The target was an NTF2 fold domain-containing protein from Flavobacteriales, and the sequence used may represent one domain of it. The starting design, a 79-residue minibinder with three helices, lay against the target's N-terminal helix, a largely hydrophobic stretch preceded by lysines. All structures were predicted, and every binding outcome was inferred from them rather than measured.

Target sequence: MKKKFLLLICMLPALLLAQQGKNKPCNDKKRRIDELPCTIIERYGTDVIPDEETLIKYIDILINKRYSVDAEELKPYQISLIANEKVWKTVIKLNCRFCKAYININKNTGEVLNFYRSEE

Starting binder sequence: SPLSEPELIEMMKRMLVAQFRALAEMGNVTVLQQVKRILKKLKDHPEVREFIEDVEPDLDEALRVARRRARELAREANQ

Structure prediction before any mutation:
């Protein structure tokens, strides 16, 4: 039992590395609108957007610029970490009853990966 | 001659640490962070706790190296 458990632990880095390479093609036009890029690039040792406080300030700027609205009127934002904690996903209820904005941001680089409006 | 159980366990530790170092030289912070999160949870199992504790210093060093390496690669990409 112990030896088999240790063997699985020793395979762990290789399995995770192999899984990292199985993302969908980046330029596949059939990707869902809220799907992430097939590869999440990491360029920095310290994350550009390490926490929700920093993220909210960045989202405030993006929302004010894109929709010309007071971002405070759209709070609270629905915030989560996705893609193995690499991507900030933010969902924002807009002024129309079923309209939402979706903003996906690379936590490490600060790149806006997706920024779109959708109705549910 | 066949390896004793302690010798096999030491070889497994060395192989695992070699993987940490390879990932560090790639700058692959993400996979190393995933390994760290999973090993932290697996320490709840006493049969593997000592093994995990023995490799954690090397994993933490690999994370430090990986972060430095990722910054180097990012600077090179921006030049």
């Amino acid at each position: 039992m112990k030896k088999k458990f240790l063997l699985l632990i020793c395979m762990l880095p290789a399995l995770l590395l192999a899984q990292q390479g199985k993302n969908k093609p980046c330029n596949d036009k059939k990707r869902r609108i809220d799907e992430l890029p097939c590869t999440i690039i990491e360029r920095y040792g310290t994350d550009v957007i390490p926490d929700e406080e920093t993220l909210i300030k960045y989202i405030d700027i993006l929302i004010n610029k894109r929709y010309s609205v007071d971002a405070e009127e759209l709070k609270p934002y629905q915030i989560s970490l996705i893609a193995n904690e690499k991507v900030w996903k933010t969902v924002i209820k807009l002024n129309c009853r079923f309209c939402k904005a979706y903003i996906n941001i690379n936590k490490n680089t600060g790149e806006v990966l997706n920024f779109y409006r959708s109705e549910e | 001659s066949p390896l004793s159980e302690p010798e096999l366990i030491e070889m497994m530790k060395r192989m695992l640490v070699a993987q940490f170092r390879a990932l560090a030289e790639m700058g692959n912070v993400t996979v190393l962070q995933q390994v760290k999160r999973i090993l932290k949870k697996l320490k709840d199992h006493p049969e593997v706790r000592e093994f995990i504790e023995d490799v954690e210093p090397d994993l933490d060093e690999a994370l430090r190296v990986a972060r430095r390496r990722a910054r180097e690669l990012a600077r090179e990409a921006n030049q």

## Variant 1: position 23

With leucine 23 changed to isoleucine, predicted affinity stayed about where it was, and the starting design remained the running best. In the binder's first helix, Leu23 had rested on target Leu17, whereas Ile23 met target Pro13. The pose shifted, bringing binder Phe20 to target Pro13 and binder Met26 to target Leu17, while binder Leu8 left target Lys3. These gains and losses may have cancelled.

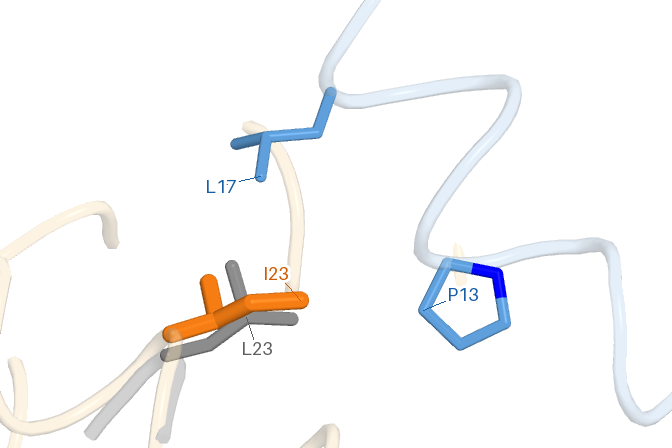
Leucine 23 (gray) to isoleucine (orange), with target Pro13 and Leu17 in blue. These views use one predicted model apiece and draw its polar contacts as dashes; the text goes by what most predictions agree on, which may be fewer bonds.

## Variant 2: position 19

When the binder carried glutamine 19 to leucine, its modelled affinity held steady, and the edit was not kept. This first-helix residue still touched target Pro13, but leucine could not make glutamine's hydrogen bond to the backbone of target Cys10. As the binder repositioned, its Phe51 reached target Ile9, possibly compensating.

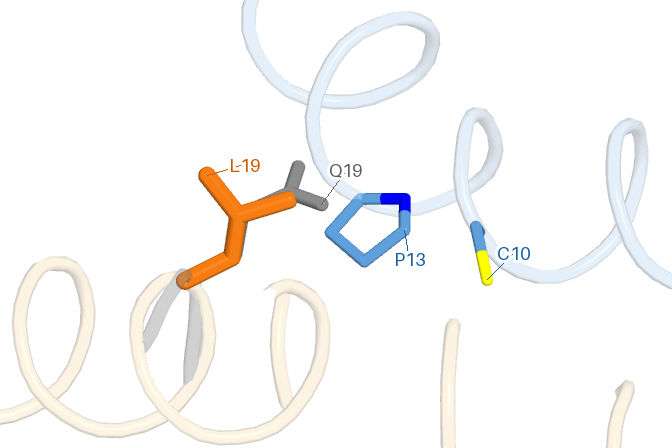
Glutamine 19 to leucine beside target Cys10 and Pro13, with the earlier binder superimposed on the new pose.

## Variant 3: positions 35 and 45

After valine 35 to methionine and histidine 45 to asparagine, the computed interaction was essentially undisturbed, and neither edit was retained. In the second helix, the longer Met35 kept valine's contact with target Pro13 and extended to target Leu12 and Leu16. In the following loop, Asn45 only grazed target Phe5, against which histidine had packed. The pose moved, separating binder Ile38 from target Leu12 and binder Glu47 from target Phe5, so packing appeared to be redistributed without net benefit.

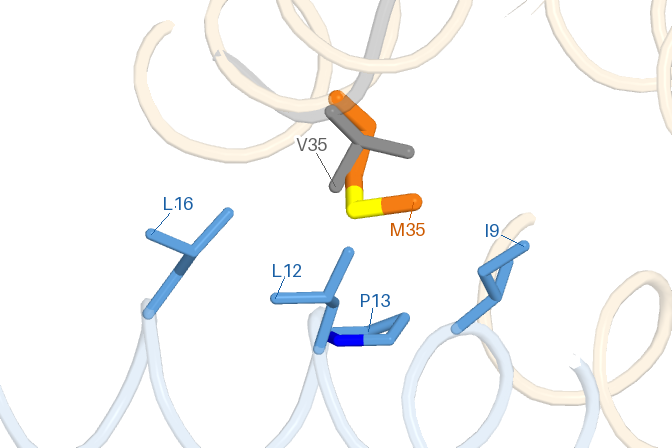
Valine 35 to methionine, with target Ile9, Leu12, Pro13 and Leu16.

## Variant 4: positions 5 and 9

The model indicated that glutamate 5 to isoleucine, together with isoleucine 9 to phenylalanine, weakened the interface, and both were discarded. Early in the first helix, binder Glu5 had lightly touched target Lys2 and Lys3, and binder Ile9 had brushed target Lys2 and Leu6. The variant could not be placed reliably. Removing a negative charge near lysines or adding a bulky ring may have been responsible, but the edits were not tested separately.

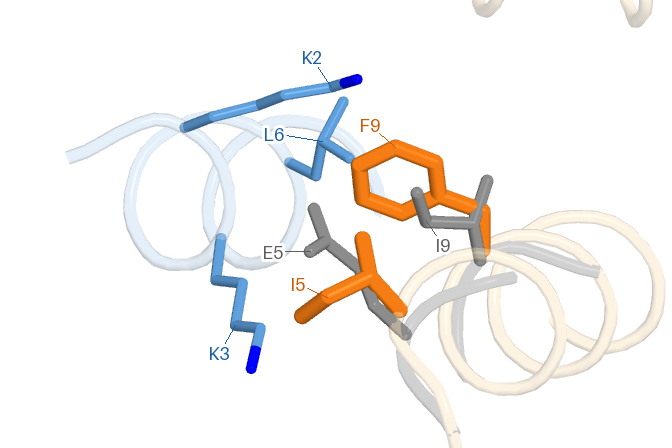
Glutamate 5 to isoleucine and isoleucine 9 to phenylalanine, overlaid on the earlier pose near target Lys2, Lys3 and Leu6.

## Variant 5: position 37

With arginine 37 changed to lysine, expected affinity remained much the same, and the edit was set aside. Neither side chain engaged the target consistently from this second-helix position, and the positive charge was conserved. A change in pose brought binder Met26 onto target Leu17 without evident benefit.

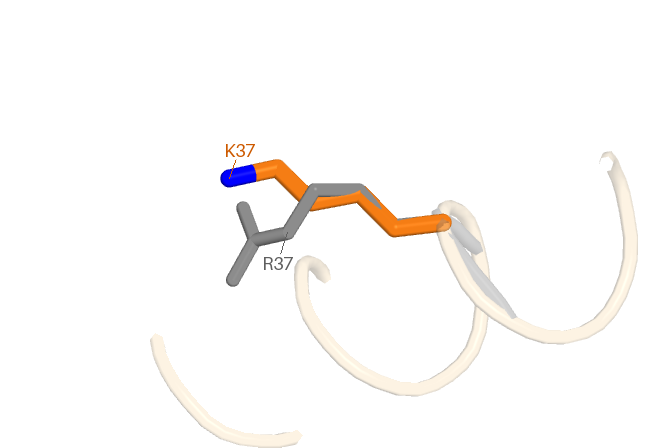
Arginine 37 to lysine, with the earlier binder superimposed on the new pose and no target residue close enough to draw.

## Variant 6: position 51

When the binder carried phenylalanine 51 to arginine, its predicted affinity fell, and phenylalanine was retained. This third-helix ring had lain against target Leu6, and no dependable pose emerged with arginine. A charged group was probably a poor match for that nonpolar surface.

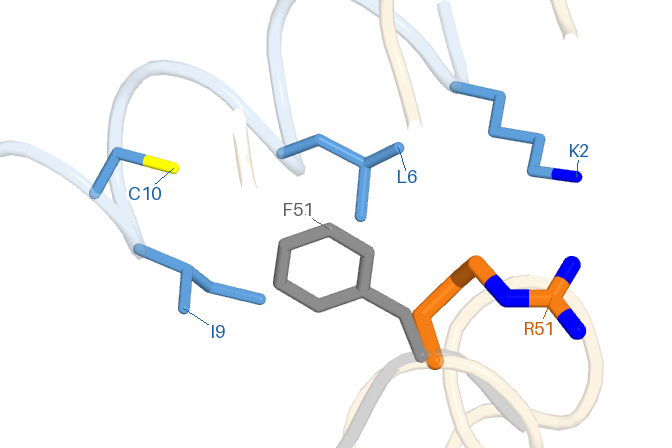
Phenylalanine 51 to arginine, overlaid on the earlier pose with target Lys2, Leu6, Ile9 and Cys10.

## Variant 7: position 74

Following alanine 74 to proline, the modelled interaction was about as strong as before, and the edit was not adopted. The pose shifted, but neither residue made lasting contact with the target. Proline usually disrupts helices and may have been tolerated because it sat near the end of the third.

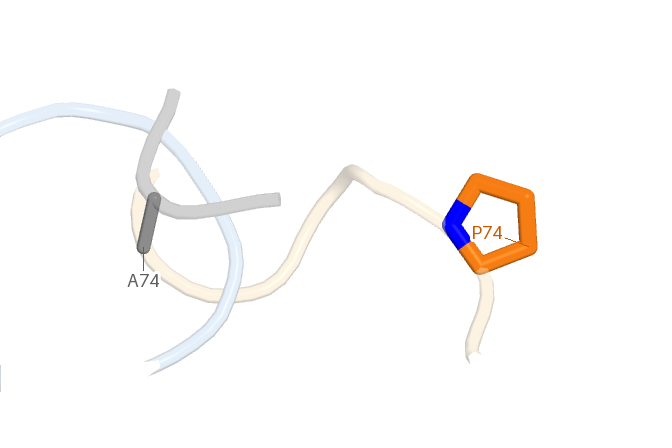
Alanine 74 to proline, with the earlier binder superimposed on the new pose and no target residue within drawing range.

## Variant 8: positions 14 and 21

According to the model, arginine 14 to glutamate and arginine 21 to tyrosine greatly strengthened the interface, and this variant became the running best. Neither first-helix arginine had held a stable contact. In the new pose, binder Glu14 lay against target Lys65 and binder Tyr21 against target Ile61. Binder Met15 also gained target Glu111 and Val112, and binder Ala18 gained target Tyr58.

The first helix thus engaged a second patch, beyond the target's N-terminal helix. An acidic side chain plausibly suited the nearby lysine, and an aromatic ring the isoleucine, although this variant alone could not apportion the credit.

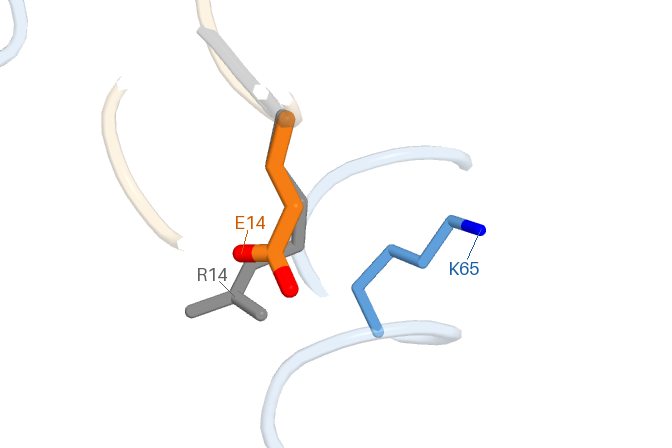
Arginine 14 to glutamate beside target Lys65, with the earlier binder superimposed on the new pose.

## Variant 9: position 47

With glutamate 47 changed to aspartate, computed affinity stayed roughly level, leaving the running best in place. The shorter loop residue gave up target Phe5 and only skimmed target Lys2, while binder Met11 picked up target Phe115. The original loop contact was apparently dispensable or compensated.

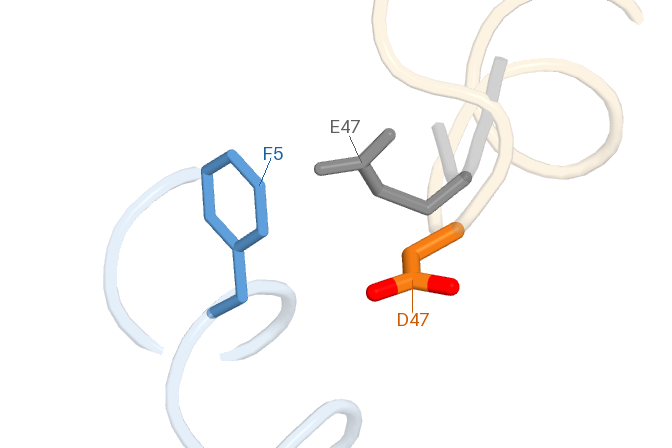
Glutamate 47 to aspartate, with target Phe5.

## Variant 10: position 39

Once the binder carried leucine 39 to threonine, its predicted affinity dropped sharply, and the edit was rejected. In the second helix, Leu39 had made only marginal contact with target Ile9 and Leu12, and threonine made none that persisted. Further away, binder Ala18 lost target Ile61, and binder Gln19 lost both target Tyr58 and its hydrogen bond to the backbone of target Thr109. Leucine may have supported the arrangement of the binder's helices in a way that the smaller, polar threonine could not.

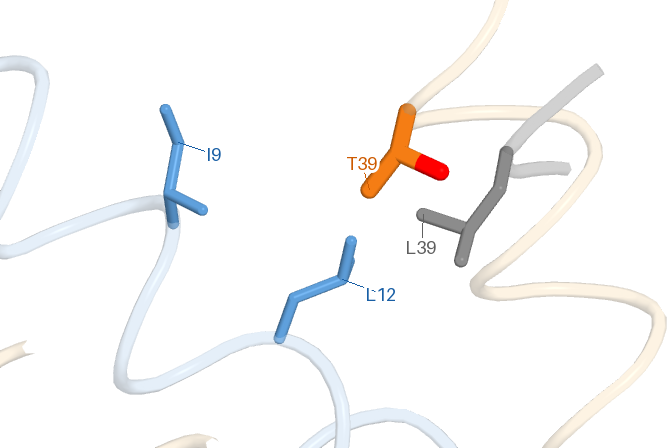
Leucine 39 to threonine, with target Ile9 and Leu12.

## Variant 11: position 8

Owing to leucine 8 to phenylalanine, the modelled interaction was reinforced, and the edit joined the running best. Leucine had reached only target Lys3 from the first helix, whereas the ring also covered target Leu6 and Leu7. This broader hydrophobic contact seemingly outweighed the withdrawal of binder Ile9 and Met12 from target Leu6, and of binder Leu23 from target Leu17.

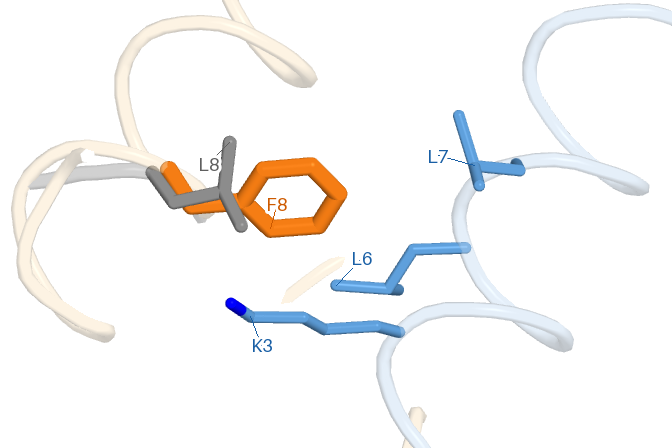
Leucine 8 to phenylalanine, with target Lys3, Leu6 and Leu7.

## Variant 12: position 21

In the model, tyrosine 21 to arginine severely weakened the interface, so tyrosine stayed. The restored arginine did not hold target Ile61, and the pose changed. Binder Glu14 left target Lys65 and binder Met15 left target Cys10 and Glu111, although binder Leu23 regained target Leu17. This reversal isolated Tyr21 as an important contributor, but left open how much Glu14 added.

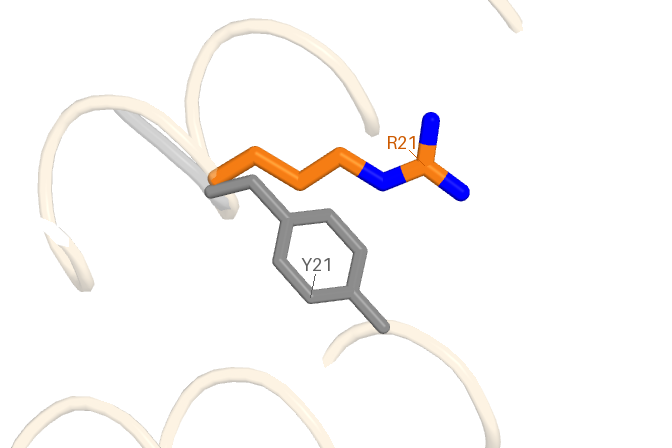
Tyrosine 21 to arginine, with the earlier binder superimposed on the new pose and no target residue near enough to show.

## Variant 13: position 22

With alanine 22 changed to glycine, expected affinity fell steeply, and the edit was dropped. The alanine methyl group had sat against target Tyr58, a contact glycine did not maintain. Binder Met26 and Asn28 moved from target Tyr44 and Ile40, respectively, to target Leu36. Binder Gln34 lost target Leu16, while binder Leu23 gained target Leu17. Both the missing methyl group and glycine's flexibility within the first helix could have contributed.

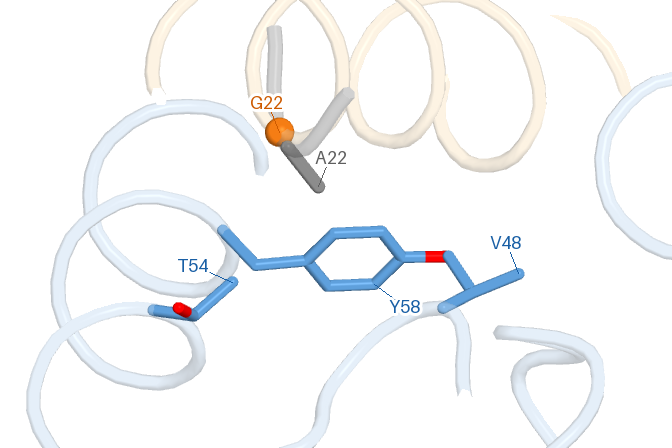
Alanine 22 to glycine, with target Val48, Thr54 and Tyr58.

## Variant 14: position 23

When the binder carried leucine 23 to isoleucine, its predicted affinity rose, and this variant became the running best. Binder Leu23 had by now only grazed target Pro13 and Leu17, whereas Ile23 packed against Pro13. The same edit had been neutral in variant 1, where leucine still had a firm contact to give up. With Phe8, Glu14 and Tyr21 in the binder, isoleucine apparently added packing at little cost.

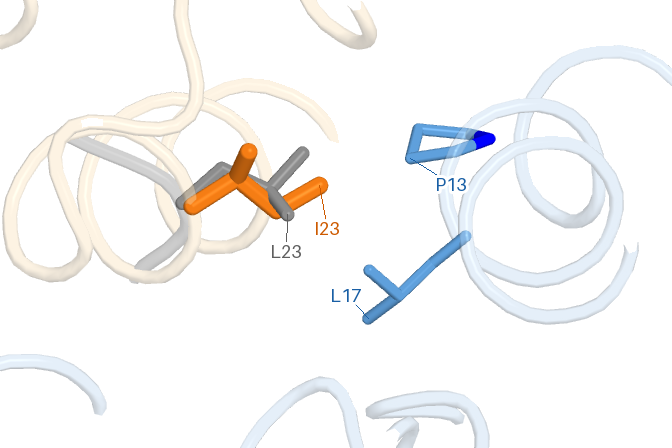
Leucine 23 to isoleucine, with target Pro13 and Leu17.

## Variant 15: position 25

After glutamate 25 to leucine, the computed strength of the interaction was little altered, and glutamate was kept. Late in the first helix, leucine forfeited the salt bridge to target Lys57 but still lay against that residue and added target Tyr58. Binder Glu14 traded target Lys65 for a salt bridge with target Arg66, binder Val17 met target Lys65, and the backbone of binder Ala18 hydrogen-bonded to target Tyr58. Binder Met15 lost target Cys10 and Glu111. These exchanges appeared to balance.

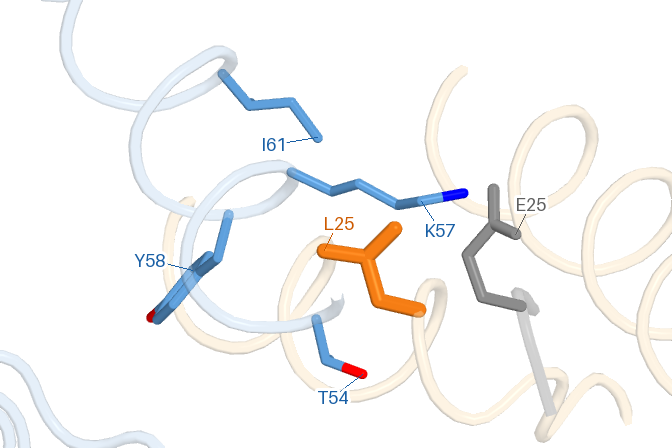
Glutamate 25 to leucine, with target Thr54, Lys57, Tyr58 and Ile61.

## Variant 16: position 69

The model indicated that arginine 69 to tyrosine greatly weakened the interface, and the edit was not carried forward. Despite lying near the like-charged target Arg43, this third-helix arginine had hydrogen-bonded to target Tyr44. Tyrosine found no stable partner. Binder Ala18 and Tyr21 also lost target Ile61, and binder Gln19 lost its bond to the backbone of target Thr109, suggesting that Arg69 had helped seat the binder on the second patch.

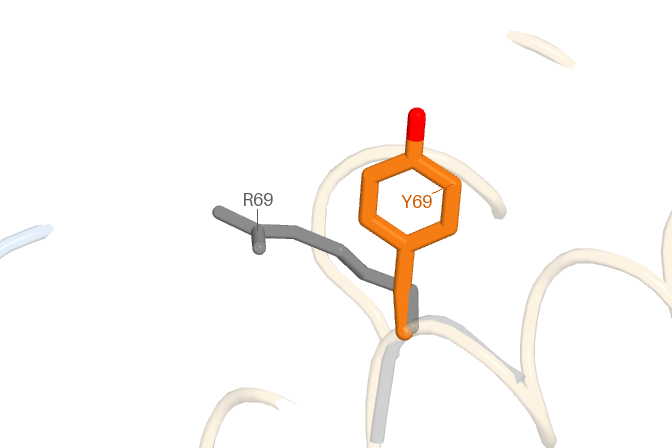
Arginine 69 to tyrosine, with the earlier binder superimposed on the new pose and no target residue close enough to appear.

## Final design and target preferences

The overall best was variant 14, which was predicted to bind far better than the starting design. It combined leucine 8 to phenylalanine, arginine 14 to glutamate, arginine 21 to tyrosine and leucine 23 to isoleucine.

Final binder sequence: SPLSEPEFIEMMKEMLVAQFYAIAEMGNVTVLQQVKRILKKLKDHPEVREFIEDVEPDLDEALRVARRRARELAREANQ

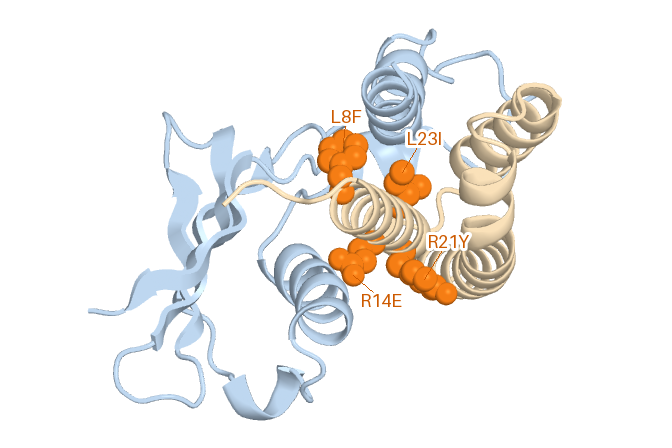
The final complex, with the target in pale blue, the binder in pale orange and side chains that differ from the start as orange spheres.

The predictions favored a binder that covered the target's N-terminal helix with hydrophobic side chains. These included aromatic rings at binder positions 8 and 51, near target Leu7 and Leu6, and isoleucine at 23 against target Pro13. Binder Val31, Val35, Ile38 and Leu42 lined the same helix.

On the second patch, they favored tyrosine at binder position 21 against target Ile61, alanine at 22 against target Tyr58, and a hydrogen-bonding arginine at 69 facing target Tyr44. Binder Glu14 suited its basic surroundings, though its contribution was never isolated, and position 25 accepted either glutamate or leucine. The choices to avoid in the binder, according to the predictions, were arginine at 21 or 51, glycine at 22, tyrosine at 69, isoleucine at 5 paired with phenylalanine at 9, and threonine at 39, where leucine mattered despite scarcely reaching the target.